Designing a minibinder against a HicB family antitoxin

The target is a bacterial HicB family antitoxin from a type II toxin-antitoxin system, or possibly one domain of it. The site combines strands and loops with a neighbouring helical surface, and mixes hydrophobic patches with acidic side chains. All structures and binding outcomes described here are computed, not measured.

Target sequence: MKIRITEEIWKEGNMYVSYCPELDIASCGEDVSQAKKNLMEAILINIEETKKVGTFEQFIEDCGLEEINADILSVRKELVGFTPIEVPV

Starting binder, 92 residues: QLDPEEKQAILRIATRIVFYFARRIKRAHRNGDDEEIDEAVEEFLTHLEEVLQDLPPEYRSFFLRLVERLFHVAVQNPNPPEALEEFLEELR

Predicted complex (target, then binder):
């Protein structure tokens, strides 16, 4: 069983912020590689702890993840792009 | 003994608090801003104390274990600031 999630990486000054919108978990790092690694570890800790306390299925359901095939849990929406726009104020 | 739904809520809180303060501390460290590091650590410990005051005593060690574990990976450094280590040791 796998979960399909999104890894957003944002540059913030001289560091990087990583975010998983499906799970609402964030982390950070001094470079892209570190931010990605730290996010994965935060996600894995959350998954492990929810399994230990017996709330893993509820956690997944609360995040909106559902079985899309025999082996993958995912949200019911798909990322199609990011487009920066500038709005006059 | 301990309510699983309450443990899950505690995990959420620990994860959010650790991210917020680890981000502030790492940014301050990158900027060479030792005063902001000290402020961020002090505010972190204050927030931990506030959460601990609101938790039933039987949940406190669970919460602190999560904070320690999450903070360790968030800063990528096994050596957290000394003030944080002293605070965690006093609560064990």
């Amino acid at each position: 069983m796998k979960i399909r999630i999104t890894e957003e990486i944002w540059k913030e000054g001289n560091m990087y912020v990583s975010y998983c919108p499906e799970l609402d978990i964030a982390s950070c790092g001094e470079d892209v590689s570190q931010a990605k690694k730290n996010l994965m570890e935060a996600i894995l800790i959350n998954i492990e702890e929810t399994k230990k306390v017996g709330t893993f299925e509820q956690f997944i359901e609360d995040c909106g993840l559902e079985e899309i095939n025999a082996d993958i849990l995912s949200v019911r929406k798909e990322l199609v792009g990011f487009t920066p726009i500038e709005v006059p104020v | 003994q301990l309510d699983p739904e309450e443990k899950q809520a505690i995990l959420r809180i620990a994860t959010r608090i650790v991210f917020y303060f680890a981000r502030r501390i790492k940014r301050a460290h990158r900027n060479g801003d030792d005063e902001e590091i000290d402020e961020a650590v002090e505010e972190f410990l204050t927030h931990l104390e506030e959460v601990l005051q609101d938790l039933p005593p039987e949940y406190r060690s669970f919460f602190l274990r999560l904070v320690e574990r999450l903070f360790h990976v968030a800063v990528q450094n096994p050596n957290p600031p000394e003030a944080l280590e002293e605070f965690l040791e006093e609560l064990r």

The binder's first helix runs across the site, from the target's Val53 and Thr55 at one end, over the strands, to its Asn14 loop at the other. The binder's third helix lies against the target's Glu41, Ile45 and Glu49. Every edit is made in the binder, and each round is compared with the current lead, initially the starting design.

Round 1 makes p.Arg27Lys in the first helix, where the arginine forms a salt bridge with the target's Glu12 and packs against its Met15. The variant is a far poorer predicted binder, with no reliable placement on the target. The charge is conserved, so the reach and flat guanidinium group of arginine are probably what matter.

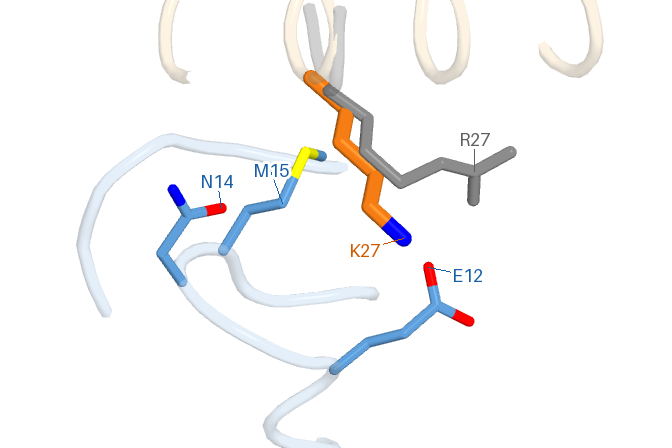
p.Arg27Lys overlaid on the earlier pose near target Glu12, Asn14 and Met15, with the old side chain gray, the new one orange and target residues blue. Only one of the repeated predictions is pictured each time, with dashes for its possible hydrogen bonds; some don't hold up in repeat predictions, and the text doesn't count them.

Round 2 tries p.Leu11Lys, replacing a first-helix leucine that rests on the target's Asn46 and Glu49. This gives a much poorer predicted binder that cannot be docked convincingly. Although a glutamate is nearby, the cost of partly burying a charge likely outweighs any pairing with it.

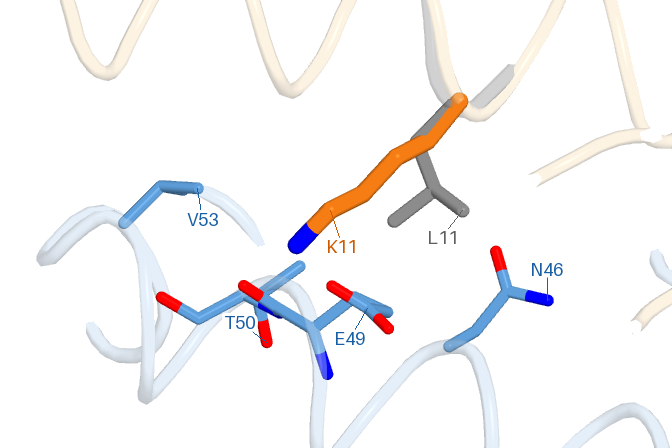
p.Leu11Lys on the earlier pose, with target Asn46, Glu49, Thr50 and Val53.

In round 3, p.Arg23Trp changes the first helix's other salt-bridge partner for the target's Glu12. The result is a far poorer predicted binder, and its position is uncertain. Tryptophan cannot balance the carboxylate, and its rigid ring may also crowd the strands.

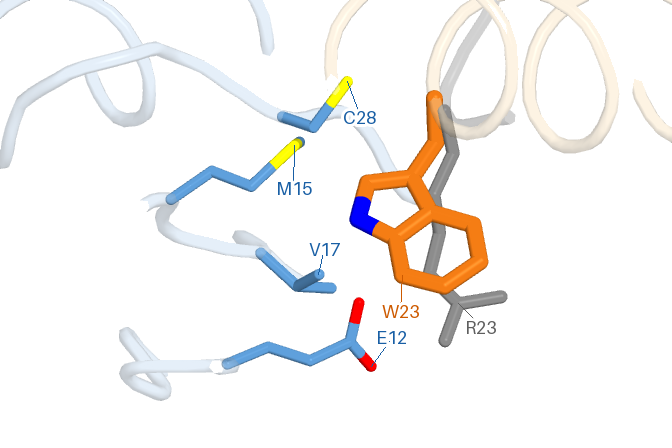
p.Arg23Trp on the earlier pose, with target Glu12, Met15, Val17 and Cys28.

Round 4 moves to the third helix with p.Leu70Trp, where the leucine packs against the target's Ile45. Here too the design is a much poorer predicted binder, lacking a credible pose. An indole is plausibly too large for the space between the helices.

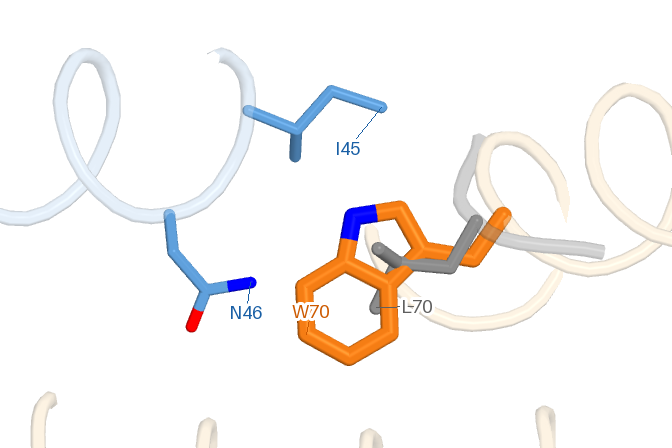
p.Leu70Trp on the earlier pose, with target Ile45 and Asn46.

Round 5 introduces p.Lys26Leu in the first helix. The lysine lies across the target's Met15, Cys28 and Gly29 and hydrogen bonds to its Gln34. The variant is a far better predicted binder and becomes the current lead. Leucine covers the same patch without the hydrogen bond, while the binder's Gln76 gains one to the target's Glu41. The patch is largely nonpolar, so it probably prefers a side chain with no charge to strip of water.

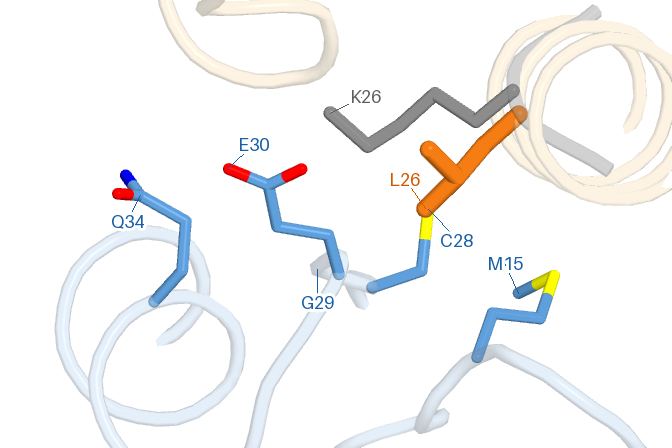
p.Lys26Leu with target Met15, Cys28, Gly29, Glu30 and Gln34.

Round 6 repeats p.Leu11Lys on the new lead, again replacing the leucine against the target's Asn46 and Glu49. Once more it yields a far poorer predicted binder with no dependable pose. The gain at position 26 evidently cannot offset a lysine here.

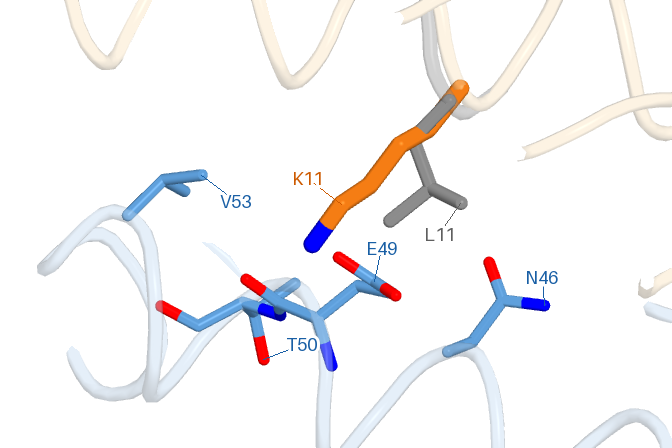
p.Leu11Lys on the earlier pose, beside target Asn46, Glu49, Thr50 and Val53.

Round 7 combines p.Arg27Lys/p.Phe62His. The arginine engages the target's Glu12 and Met15, while the third-helix phenylalanine only grazes its Glu49 and Val53. Together the edits make a much poorer predicted binder that finds no clear placement. Lys27 alone had that effect earlier, so little can be learned about the histidine.

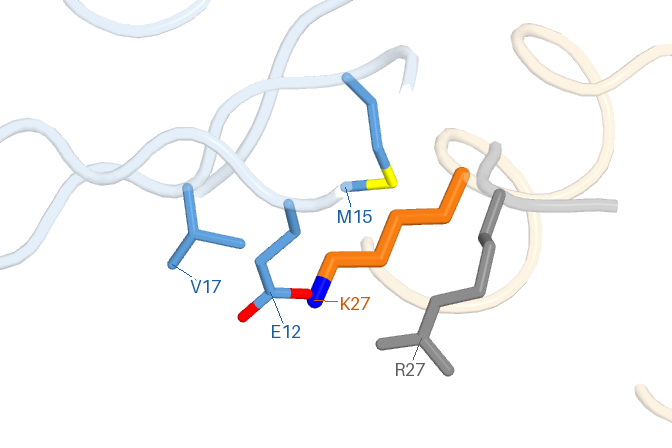
p.Arg27Lys on the earlier pose, with target Glu12, Met15 and Val17.

Round 8 changes two third-helix leucines with p.Leu66Lys/p.Leu70Phe; they pack on the target's Glu49 and Ile45, respectively. This is a far poorer predicted binder, again without a trustworthy pose. A ring at position 70 may crowd the interface, as tryptophan seemed to, but the round does not separate the two edits.

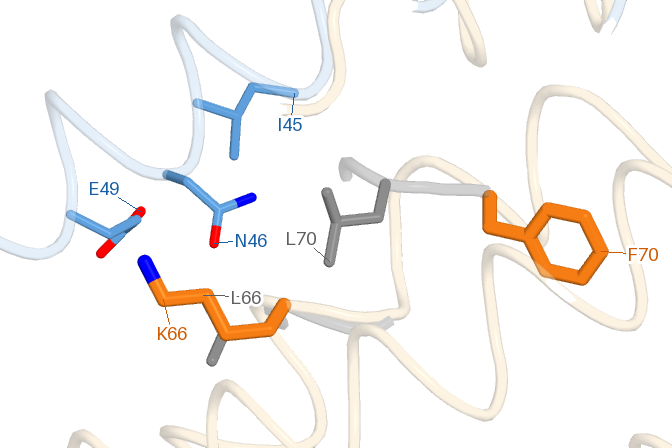
p.Leu66Lys/p.Leu70Phe on the earlier pose, with target Ile45, Asn46 and Glu49.

In round 9, p.Pro4Gln replaces a proline at the start of the first helix that only brushes the target's Val53 and Thr55. The variant is a poorer predicted binder. Glutamine packs on Thr55 and hydrogen bonds to the backbone of the target's Gly54, while the binder's Val73 trades the target's Ile45 for Asn38. Perhaps the exposed hydrogen bond is worth less than that hydrophobic contact, or than proline's help in starting the helix.

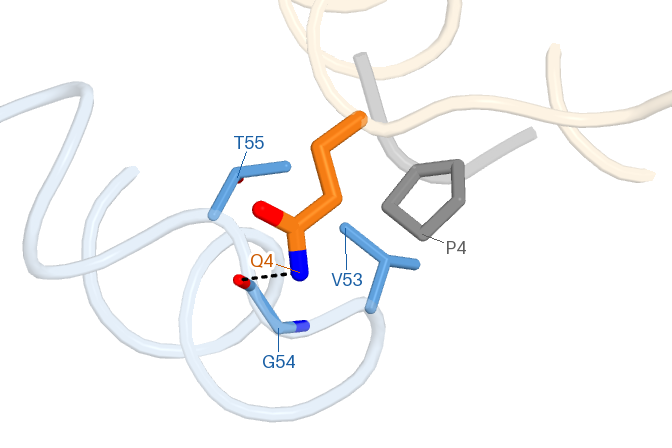
p.Pro4Gln with target Val53, Gly54 and Thr55.

Round 10 pairs p.Gln8Tyr/p.Leu26Ile in the first helix. The glutamine packs on and hydrogen bonds to the target's Thr55, and the leucine covers its Met15, Cys28 and Gly29. What emerges is a poorer predicted binder. Tyrosine spreads over the target's Thr50, Thr55, Gln58 and Phe59 and hydrogen bonds to Asp62 in place of Thr55; isoleucine keeps leucine's partners. The binder's Arg12 gains a hydrogen bond to the target's Asn46, and its Arg30 loses a salt bridge to the target's Glu30. Either the bulky ring or isoleucine's lower helix propensity could be responsible.

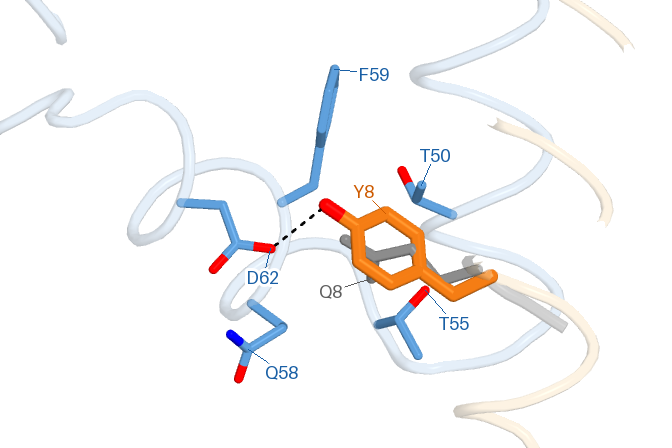
p.Gln8Tyr with target Thr50, Thr55, Gln58, Phe59 and Asp62.

Round 11 makes p.Gln8Asn, shortening the amide side chain that meets the target's Thr55. This design is also a poorer predicted binder. Asparagine keeps both the packing and the hydrogen bond, so the contacts offer no explanation, though asparagine is generally less comfortable in a helix.

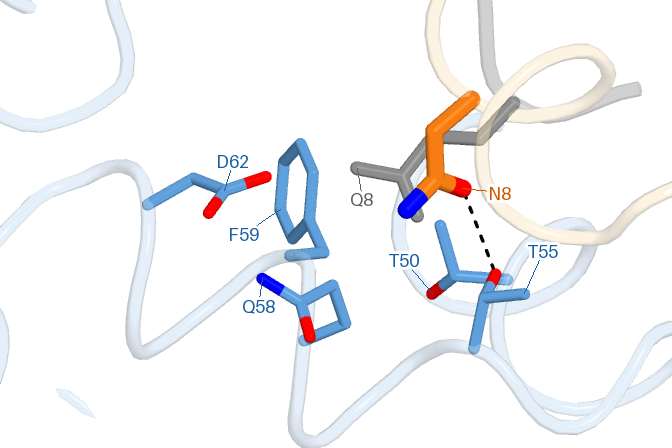
p.Gln8Asn with target Thr50, Thr55, Gln58, Phe59 and Asp62.

Round 12 tries p.Phe19Trp/p.Ala74Ser. The first-helix phenylalanine sits on the target's Val17, Ala26 and Ser27, and the third-helix alanine skims its Ser27, Cys28 and Asn38. The variant is a comparable predicted binder, and the lead stays. Both new residues keep the old partners. The binder's Arg23 shifts from the target's Val17 to Met15, and its Gln76 loses the bond to the target's Glu41. The strand surface seems to have room for a larger ring, with no net benefit in this pairing.

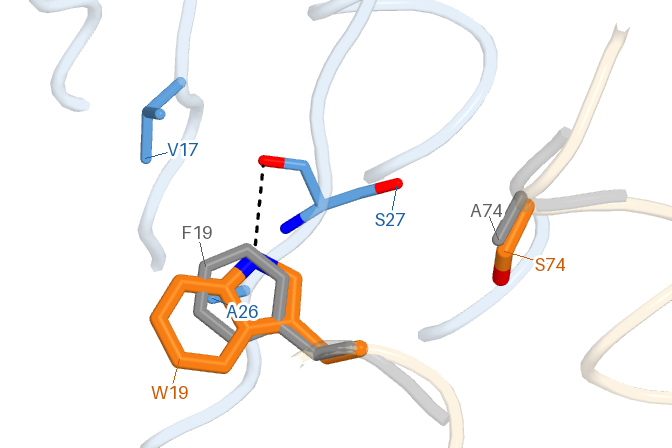
p.Phe19Trp/p.Ala74Ser with target Val17, Ala26 and Ser27.

In round 13, p.Arg30Ser removes an arginine near the end of the first helix. It packs on the target's Asn14 and Glu30, hydrogen bonding to the backbone of the former and forming a salt bridge with the latter. The design is neither a better nor a poorer predicted binder to any clear degree, and is not kept. Serine retains only the packing on Asn14, and the binder's Arg27 leaves the target's Met15. The arginine's polar contacts apparently add little, perhaps because water competes well at this edge.

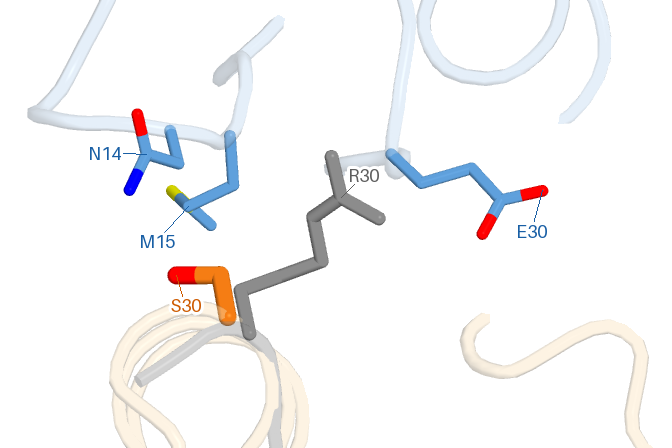
p.Arg30Ser with target Asn14, Met15 and Glu30.

Round 14 makes p.Leu70Ala, trimming the leucine against the target's Ile45. A far poorer predicted binder results. Alanine makes no lasting contact and the binder shifts: its Leu11 leaves the target's Asn46, its Leu66 leaves Glu49, and its Lys7 slides from Val53 to Thr55. With the ring substitutions, this suggests that position 70 needs a closely fitting side chain to hold the pose.

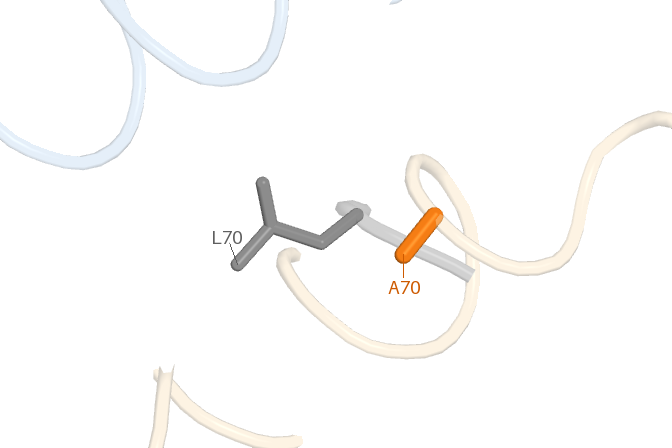
p.Leu70Ala with the old binder overlaid on the new pose and no target residue close enough to draw.

Round 15 combines p.Gln1Ser/p.Arg30Leu. The terminal glutamine has no stable contact, while the arginine engages the target's Asn14 and Glu30. This variant is a better predicted binder, and both edits pass into the current lead. Ser1 stays clear of the target. Leu30 packs on the target's Asn14, Glu30 and now Met15, and its backbone hydrogen bonds to Asn14; the binder's Thr15 also picks up the target's Ile25. Extending the nonpolar cover over Met15 is the likelier cause, though neither edit is tested alone.

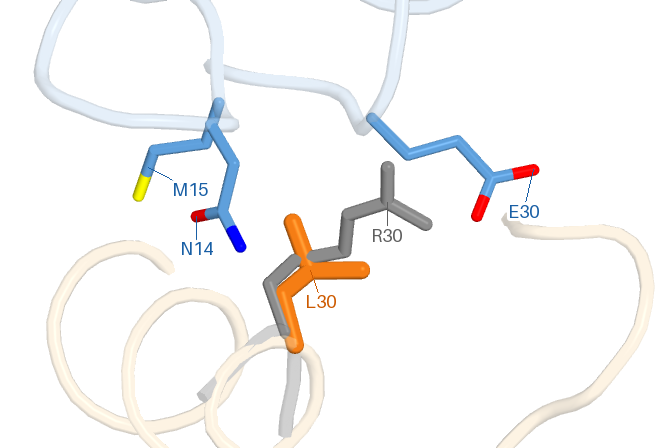
p.Arg30Leu with target Asn14, Met15 and Glu30.

Round 16 follows with p.Leu30Trp, replacing that leucine on the target's Asn14, Met15 and Glu30. The design is a much poorer predicted binder. Tryptophan still touches Asn14 and Glu30 but loses Met15 and the backbone hydrogen bond. Since serine did no harm without those contacts, the ring's bulk is probably the larger problem.

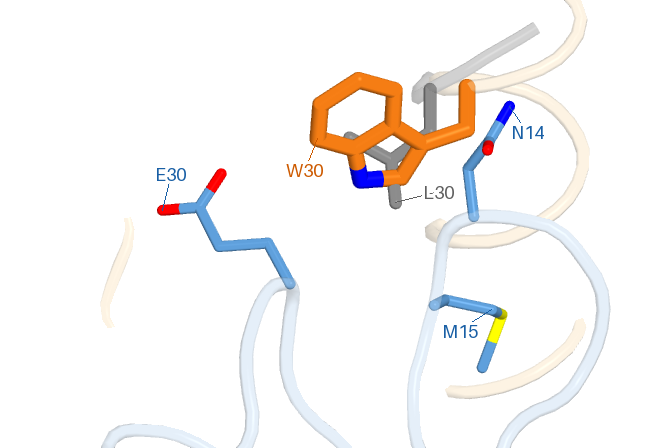
p.Leu30Trp with target Asn14, Met15 and Glu30.

Round 17 tries p.Leu11Arg/p.Asn77Glu. The leucine packs on the target's Asn46 and Glu49, and the asparagine, in a loop after the third helix, lightly touches its Glu30 and Gln34. The pair gives a far poorer predicted binder with no settled pose. Arg11 fits the pattern seen with lysine, but a new acid near the target's Glu30 may contribute.

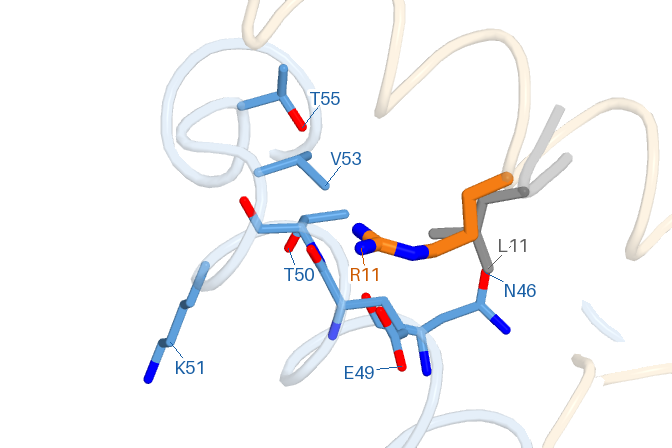
p.Leu11Arg on the earlier pose, with target Asn46, Glu49, Thr50, Lys51, Val53 and Thr55.

In round 18 the edits are p.Leu66Lys/p.Gln76Thr. The leucine rests on the target's Glu49, and the loop glutamine hydrogen bonds to its Asn38 and Glu41. The variant is a poorer predicted binder. Lys66 keeps the packing and adds a salt bridge to Glu49, whereas Thr76 loses the hydrogen bonds and touches the target's Gln34 instead. The binder's Thr15 also lets go of the target's Ile25. The salt bridge seems not to repay these losses. Because a pose survives with Lys66, Phe70 becomes the stronger suspect in round 8.

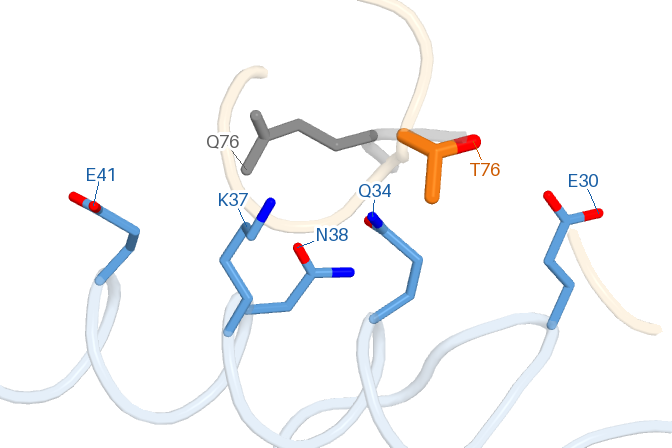
p.Gln76Thr with target Glu30, Gln34, Lys37, Asn38 and Glu41.

Round 19 makes p.Asn31Ser/p.Leu70Asp, changing a first-helix asparagine that just reaches the target's Asn14 and the leucine on its Ile45. This is a far poorer predicted binder. Ser31 has no steady contact, and Asp70 abandons Ile45 to hydrogen bond with the target's Ser27. The binder slips much as it did with alanine, losing the same contacts from its Lys7, Leu11 and Leu66, which points to position 70 as the likely cause.

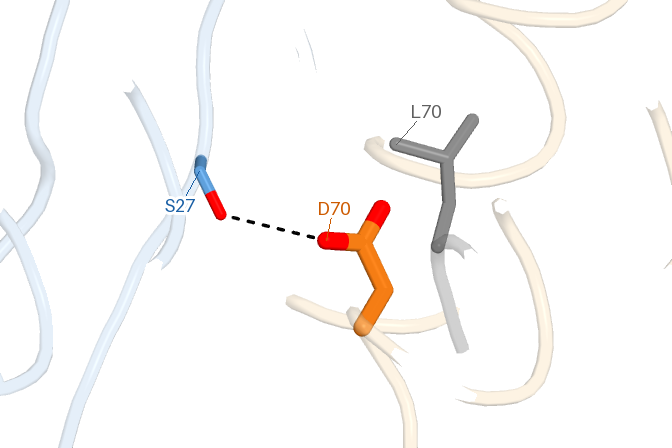
p.Asn31Ser/p.Leu70Asp, showing Asp70 and target Ser27 with the old binder overlaid on the new pose.

The best design overall is the round 15 lead, carrying p.Gln1Ser/p.Lys26Leu/p.Arg30Leu. It is a far better predicted binder than the starting design, and its interface is modelled with confidence.

Final sequence: SLDPEEKQAILRIATRIVFYFARRILRAHLNGDDEEIDEAVEEFLTHLEEVLQDLPPEYRSFFLRLVERLFHVAVQNPNPPEALEEFLEELR

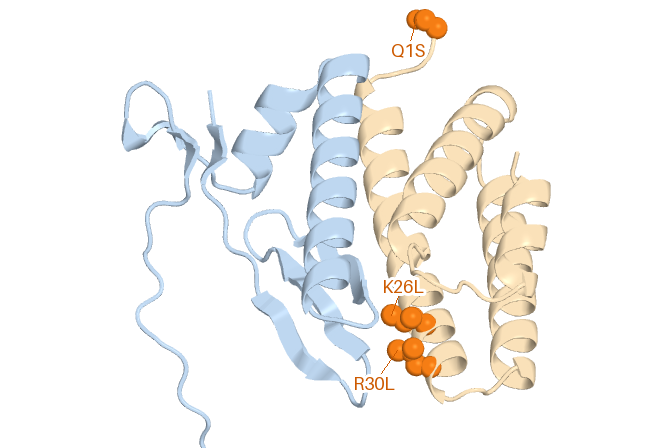
The final complex, with the target pale blue, the binder pale orange and side chains that differ from the start as orange spheres.

Against this target, the predictions favor medium-sized aliphatic side chains at the packing positions. Leucine at binder position 26 covers the target's Met15, Cys28 and Gly29 and gives the clearest gain, and leucine at 30 appears to extend that cover. Leu11 against the target's Asn46 and Glu49, and Leu70 against its Ile45, seem to hold the binder in register. Position 19 presents an aromatic ring to the target's strands.

The predictions also favor keeping the binder's Arg23 and Arg27 on the target's Glu12, and glutamines at 8 and 76 for its Thr55 and for its Asn38 and Glu41, although the evidence at 76 comes from a paired edit. The binder's Thr15, Arg16 and Arg69 make further polar contacts but are untested. The changes to avoid are a positive charge at 11, lysine at 27, tryptophan at 23 or 30, and a much smaller, aromatic or acidic residue at 70. Extra polar contacts at the rim bring no predicted gain here, so good nonpolar fit and the arginines on the target's Glu12 come first.